# A nanobody against a DUF4262 domain protein

The surface covered by this nanobody is built mostly from loops and short stretches of strand, with acidic side chains lying beside hydrophobic ones. It belongs to a DUF4262 domain-containing protein from Streptomycetaceae.

Target sequence: MRVRCLQIIHPAADIPVAEFEGIRVGGVYPVLEMVTYDIDCQIRVLGADTPDPGLLWDPADFETVDTWIPPGWTLVIAGGRTRLADARWQRPGFWADYTHGDPQALADYEHVKRELLAATPPTEN

Starting nanobody: EVQLQASGGGLVQAGGSLRLSCAASGSSDLSNKAAWYRQSPGKERELVAKSYRGQIQYADSVKGRFTISNDAAKNTVDLQMNSLKPEDTAVYYCNARVFNSQNRYYYFEYVWGQGTQVTVSS

The two are predicted to dock like this:
């Protein structure tokens, strides 16, 4: 699944910007996960040339470029939250483990990212 | 470290007013997405008001009496509560999206504030 960035509203300044955290207006990026909460929906988008797996973004600022969902993705509903992501990332605390350098979390992230990028057509950003 | 602090609670007579405030501490900034919830003893937490990028929603029970507002310059989200009733007695919690450069993977995640007690006497 890939999305095009339609706008970027700086999260603190609440003003339009051309780029932020490896995402630029008009760029096309892979979606790493989608999470819904009680009052909000978020997508994690892989930015260009970022060392980290990216930020949670507002889906309203994007449009789909393709609708294909990777075969390894699962949907988990728990505690009033829905998460659509690769099964290897669904465990509680995965991103905390990744941040702390847990070898399994690092390996899972890199493996899933490689599979996702290999299945995604090249795009101009 | 990301923290939210809710303040402004207290004891007030029915028909009175209170202003609750929620502030981010440390180097954290509130985003343009914030909400107030409340919880009475023995009941489920309920949404009171939310502000989502300038779109505002209220619970029916507080509509016309409560006003949510954001102050980006002060880095706060406030709840002005007017015409208070005994049934408004609860612990009030703020919930907001924040960013913290030391914890990037929780960037834009919702964080809860500590509760502030509001008690409305008849």

Residues are numbered sequentially along each chain, without an antibody numbering scheme. All structures and outcomes here are computed predictions, untested by experiment. Each mutant is made from the running best, initially the starting nanobody, and compared with it.

## CDR3 and CDR1 on the target's loops

Y105R, in CDR3, yields a binder predicted to grip the target about as firmly as the running best. The tyrosine rests against target W95, Y98 and T99. The mutant cannot be placed reliably, so contacts do not explain the tie, and Y105 stays.

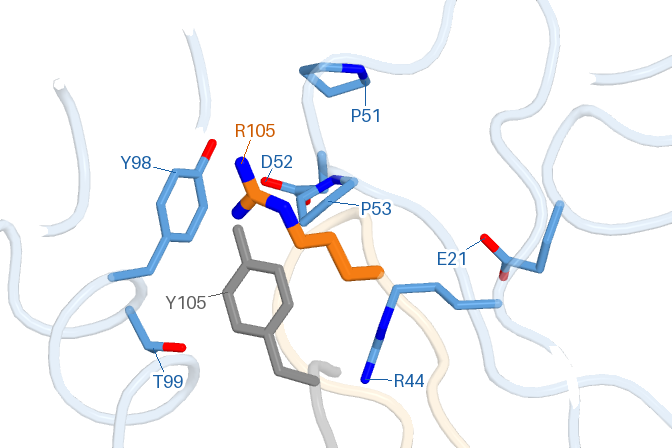
Y105R laid onto the earlier design's pose near target D52, Y98 and T99, with the old side chain gray, the new one orange and target residues blue. Only one of the repeated predictions is pictured each time, with dashes for its possible hydrogen bonds; the text follows the consensus of the predictions, so the two can differ.

The predicted effect of S31G+F108N, in CDR1 and CDR3, is positive. Binder S31 lies against target P11, which the glycine only grazes. Binder N108 keeps the phenylalanine's contact with target L55 and L56, gives up P11, and adds a hydrogen bond to the L56 backbone. Elsewhere, binder F99 settles on P11 and binder E109 pairs with target R44, while binder R97 loses its salt bridge to target D40. An amide plausibly suits a hydrophobic patch with exposed backbone, but neither substitution is tested alone. Both enter the running best.

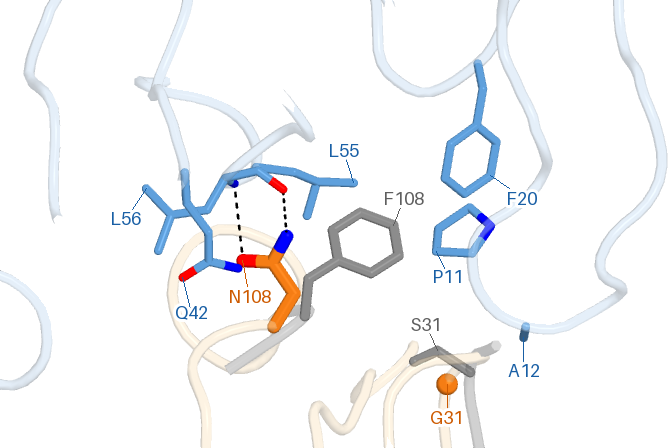
S31G+F108N with target P11, A12, L55 and L56.

Under N32I+R53K, in CDR1 and CDR2, interaction with the target is expected to be strongly disfavoured. Binder N32 hydrogen-bonds to target D14 and, backbone to backbone, to P11. Binder R53 touches target I9 and forms salt bridges with D58 and D61. Isoleucine has no polar side-chain group and lysine has less reach than arginine, but the mutant has no trustworthy pose, and either change could be responsible. Neither is kept.

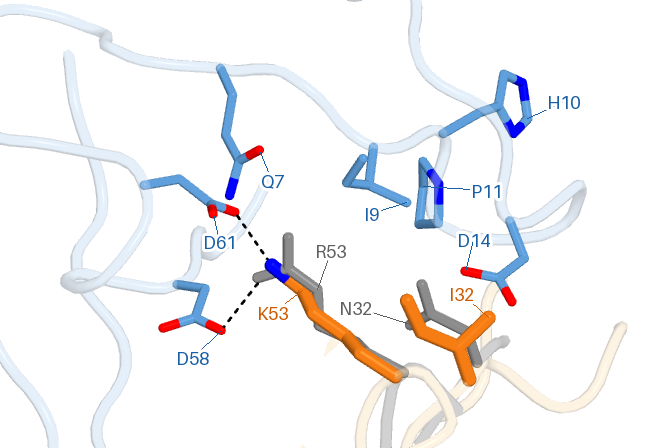
N32I+R53K with target I9, P11, D14, D58 and D61.

F99L+N108Y, within CDR3, strongly disfavours binding in the model. Binder F99 covers target P11 and L55, near the backbone bond made by binder N108. Leucine offers less surface and tyrosine may crowd the site, though the mutant's placement is too uncertain to confirm either idea. The pair is dropped.

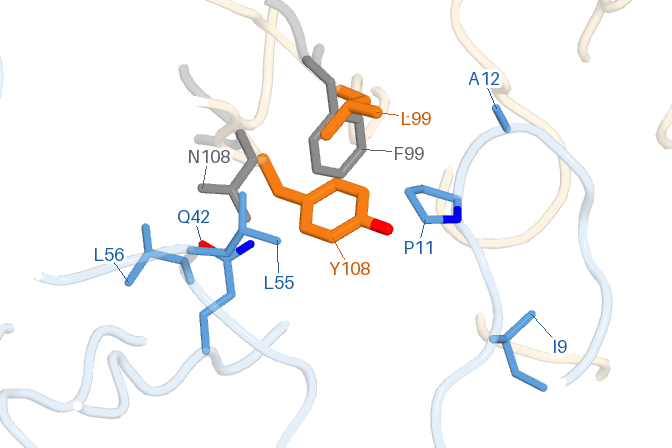
F99L+N108Y with target P11, L55 and L56.

Modelling suggests that, upon N108I, the binder loses affinity. Isoleucine cannot reproduce the asparagine's side-chain hydrogen bonding and finds no lasting contact, even with target L55 and L56. Binder K33 and R53 also lose their salt bridges to target D58, and binder Y52 leaves target D40. Hydrophobicity alone seems insufficient here, and N108 stays.

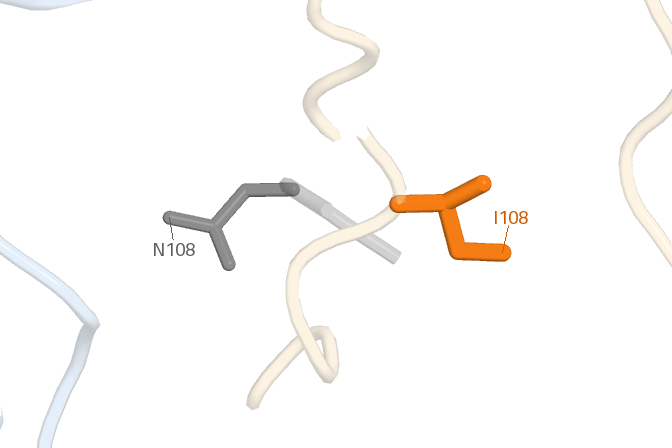
N108I, with the old binder laid onto the new pose and no target residue near enough to draw.

For the N32D mutant, predicted binding deteriorates. Asparagine can donate a hydrogen bond to target D14, whereas aspartate would bring a negative charge up to that carboxylate. Repulsion is a reasonable inference, although no dependable pose supports it. The running best keeps N32.

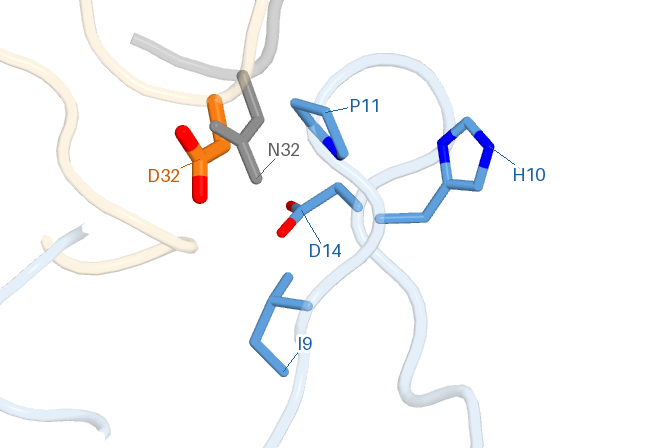
N32D with target P11 and D14.

Y107L, in CDR3, yields a binder modelled to hold the target about as firmly as the running best. The tyrosine only brushes target H100, and leucine makes no consistent contact. Binder N108 stops packing against target L56 without evident cost. Position 107 appears peripheral in this pose, and the substitution is not adopted.

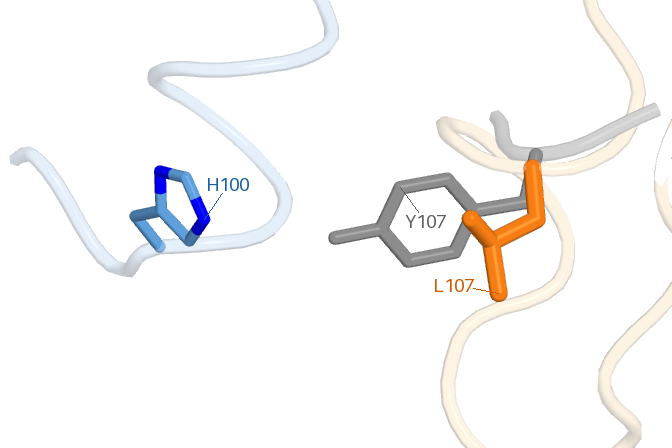
Y107L with target H100.

## Around target D40 and D58

The computed effect of K33S, in CDR1, is negative. Lysine forms salt bridges with target D40 and D58, while the short, neutral serine scarcely reaches D40. Binder R97 regains its bridge to D40 but releases the target L56 backbone, binder N108 gains a backbone hydrogen bond with target Q42, and binder N32 loses contacts with target P11 and D14. This rearrangement apparently cannot replace a positive charge between the acids, so K33 stays.

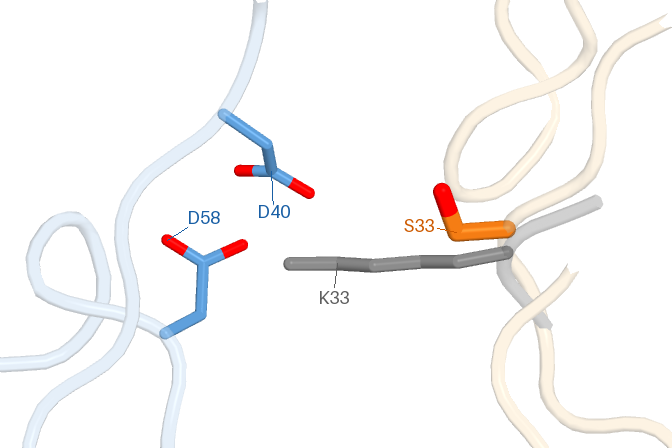
K33S with target D40 and D58.

Under R97F, in CDR3, interaction with the target is predicted to be favoured. Arginine hydrogen-bonds to the target L56 backbone but has no salt bridge in the running best. Phenylalanine instead lies against target Q42 and L56. The pose shifts, and the binder loses the backbone bond from N32 to target P11, the contact of R53 with target I9, and the bridge from E109 to target R44. A ring may be easier to bury here than an unpaired charge. This mutant becomes the running best.

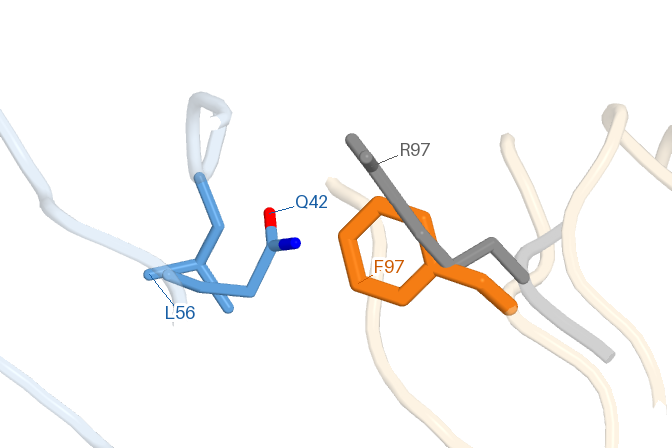
R97F with target Q42 and L56.

Y52K+Y106T, within CDR2 and CDR3, has a roughly neutral influence on modelled binding. Binder Y52 leans on target D40 and hydrogen-bonds to D58; lysine forms salt bridges with both, while binder K33 stops packing against D40. Binder Y106 covers target E21 and L55, whereas threonine merely skims G54 and L55. A gain may offset a loss, or both changes may matter little. Neither is carried forward.

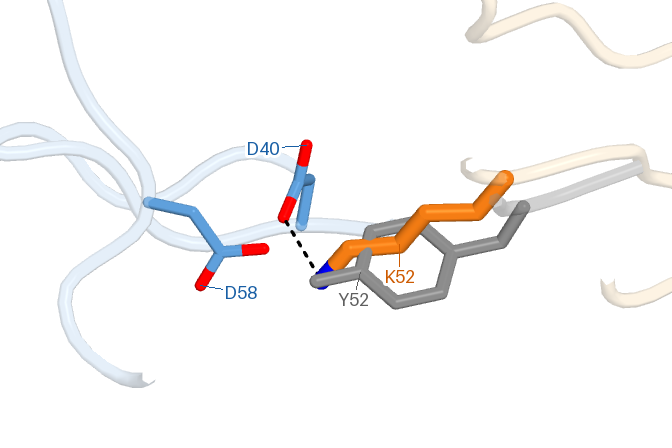
Y52K with target D40 and D58.

Modelling suggests that, upon Y52H, the binder gains affinity. Histidine hydrogen-bonds to target D40, replacing the tyrosine's packing there and its bond to D58. Binder K50 gains a hydrogen bond to the target I39 backbone, and binder Y110 gains a backbone hydrogen bond with target R81, although binder K33 again loses its packing on D40. The smaller polar ring may let its neighbours seat better. H52 joins the running best.

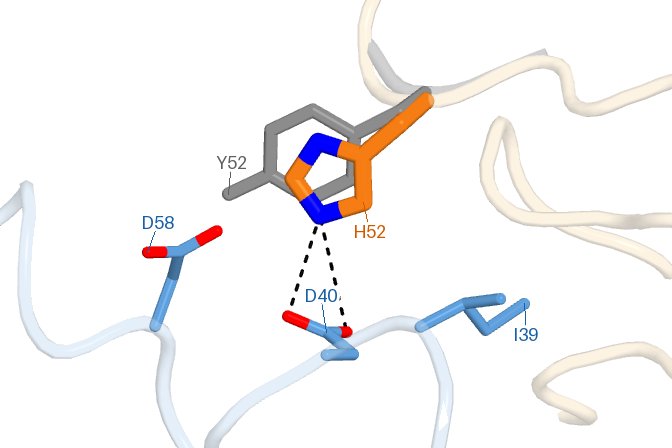
Y52H with target I39, D40 and D58.

## CDR1 and CDR3 across the target's loops and strands

For D29F+Y106I, in CDR1 and CDR3, predicted binding persists about unchanged. Binder D29 hardly meets target A12, whereas phenylalanine rests on P11 and A12. Binder I106 retains the tyrosine's contact with target E21 and L55 but loses F20. Binder Y105 picks up target P53 and Y98, and binder F99 leaves A12. The contacts are redistributed without clear benefit, and the running best stands.

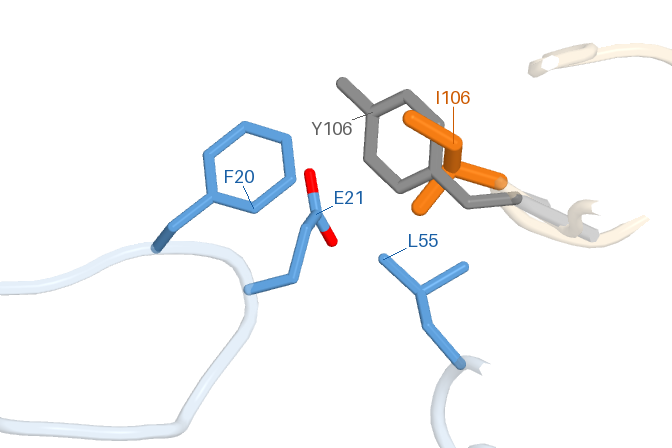
Y106I with target F20, E21 and L55.

Y110F, in CDR3, yields a binder predicted to grip the target far less firmly. The tyrosine lies across target Y37, I39 and D40, hydrogen-bonds to D40, and has a backbone hydrogen bond with R81. Phenylalanine lacks only the hydroxyl, yet the mutant has no reliable placement. This points to the hydroxyl's bond with D40 as an anchor, and Y110 stays.

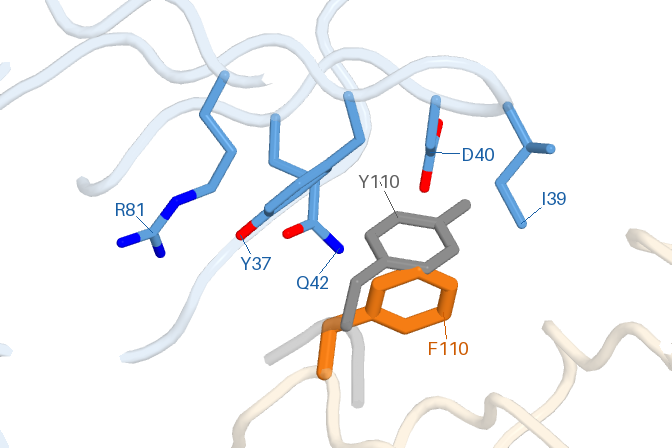
Y110F with target Y37, I39, D40 and R81.

The expected effect of L30I+N32S, in CDR1, is about neutral. Neither leucine nor isoleucine at binder position 30 engages the target steadily, and serine gives up the asparagine's hydrogen bond to target D14. That bond therefore seems dispensable in the present pose, though the pair is not adopted.

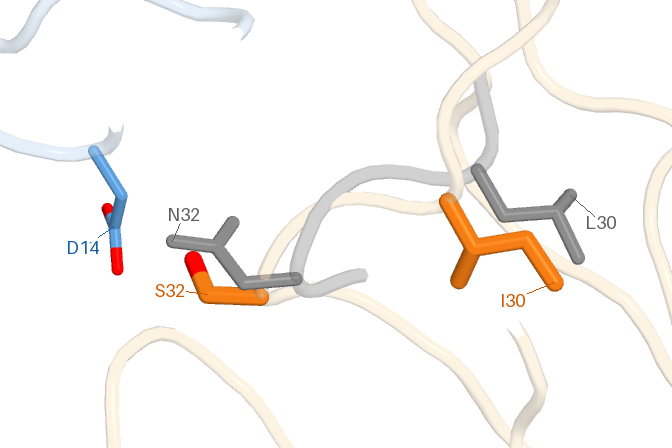
L30I+N32S with target D14.

Under Y105R, now made in the current running best, the modelled interaction is again essentially unaffected. The tyrosine's packing against target D52 and T99 gives way to a salt bridge with D52. These appear to be of similar worth, and Y105 remains.

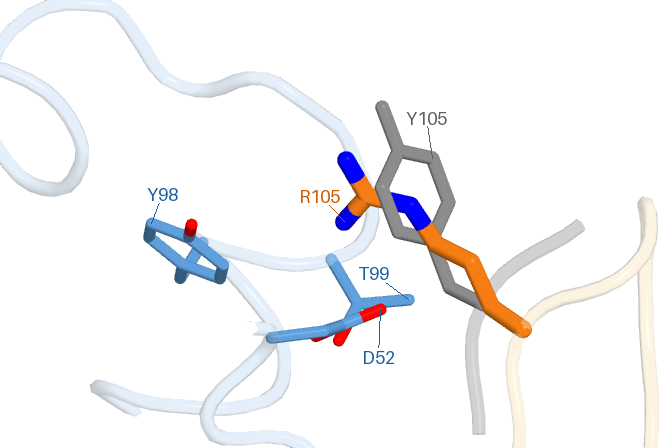
Y105R with target D52, Y98 and T99.

Y106L, within CDR3, strongly disfavours predicted binding. The tyrosine sits on target F20, E21 and L55, whereas leucine ends up against T99. Binder N108 loses its packing on target L56 and binder Y110 its bond with target R81, while binder K33 regains packing on target D40. Threonine and isoleucine are tolerated at 106 in double mutants, so loss of the ring is an incomplete explanation, and the contacts do not show why leucine differs. Y106 is kept.

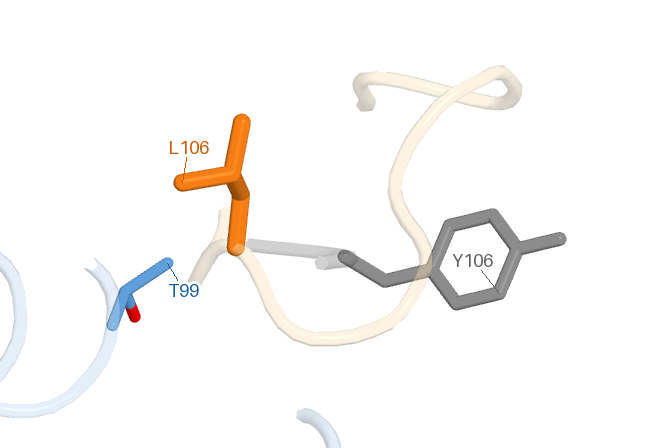
Y106L with target T99, the old binder laid onto the new pose.

## The whole interface

The best design overall carries S31G+Y52H+R97F+F108N. It is predicted to bind far better than the starting nanobody, with moderate confidence in the modelled interface.

Final nanobody: EVQLQASGGGLVQAGGSLRLSCAASGSSDLGNKAAWYRQSPGKERELVAKSHRGQIQYADSVKGRFTISNDAAKNTVDLQMNSLKPEDTAVYYCNAFVFNSQNRYYYNEYVWGQGTQVTVSS

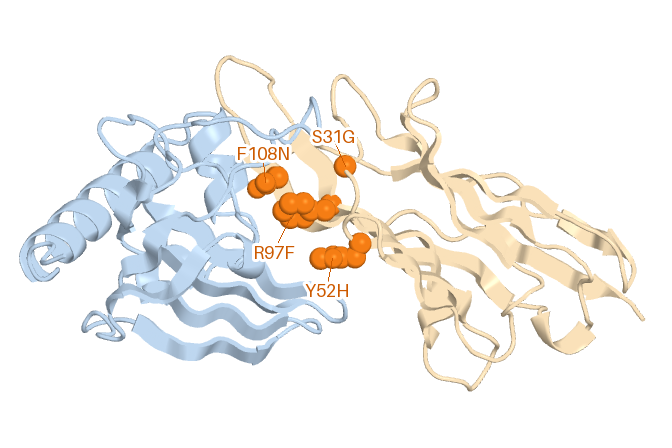
The final complex, with the target pale blue, the binder pale orange and side chains that differ from the start as orange spheres.

The predictions favour a binder that meets target D40, D58 and D61 with positive charges and hydrogen-bonding groups: lysine at 33, histidine at 52, arginine at 53 and, especially, tyrosine at 110. Against the largely hydrophobic patch of target P11, F20, Q42, L55 and L56, they favour binder rings at 97, 99 and 106, together with an asparagine at 108 that can bond to the target's backbone. Support for binder R53 and F99 is less direct, since each is changed only in a pair. Binder Y37, L47 and K50 complete the interface at target D38 and I39.

Binder positions 29, 30, 105 and 107 appear tolerant of the substitutions tried. The predictions argue against an acid at binder position 32, removing the charge at 33, leucine at 106, isoleucine at 108 and losing the hydroxyl at 110, as well as against N32I+R53K and F99L+N108Y.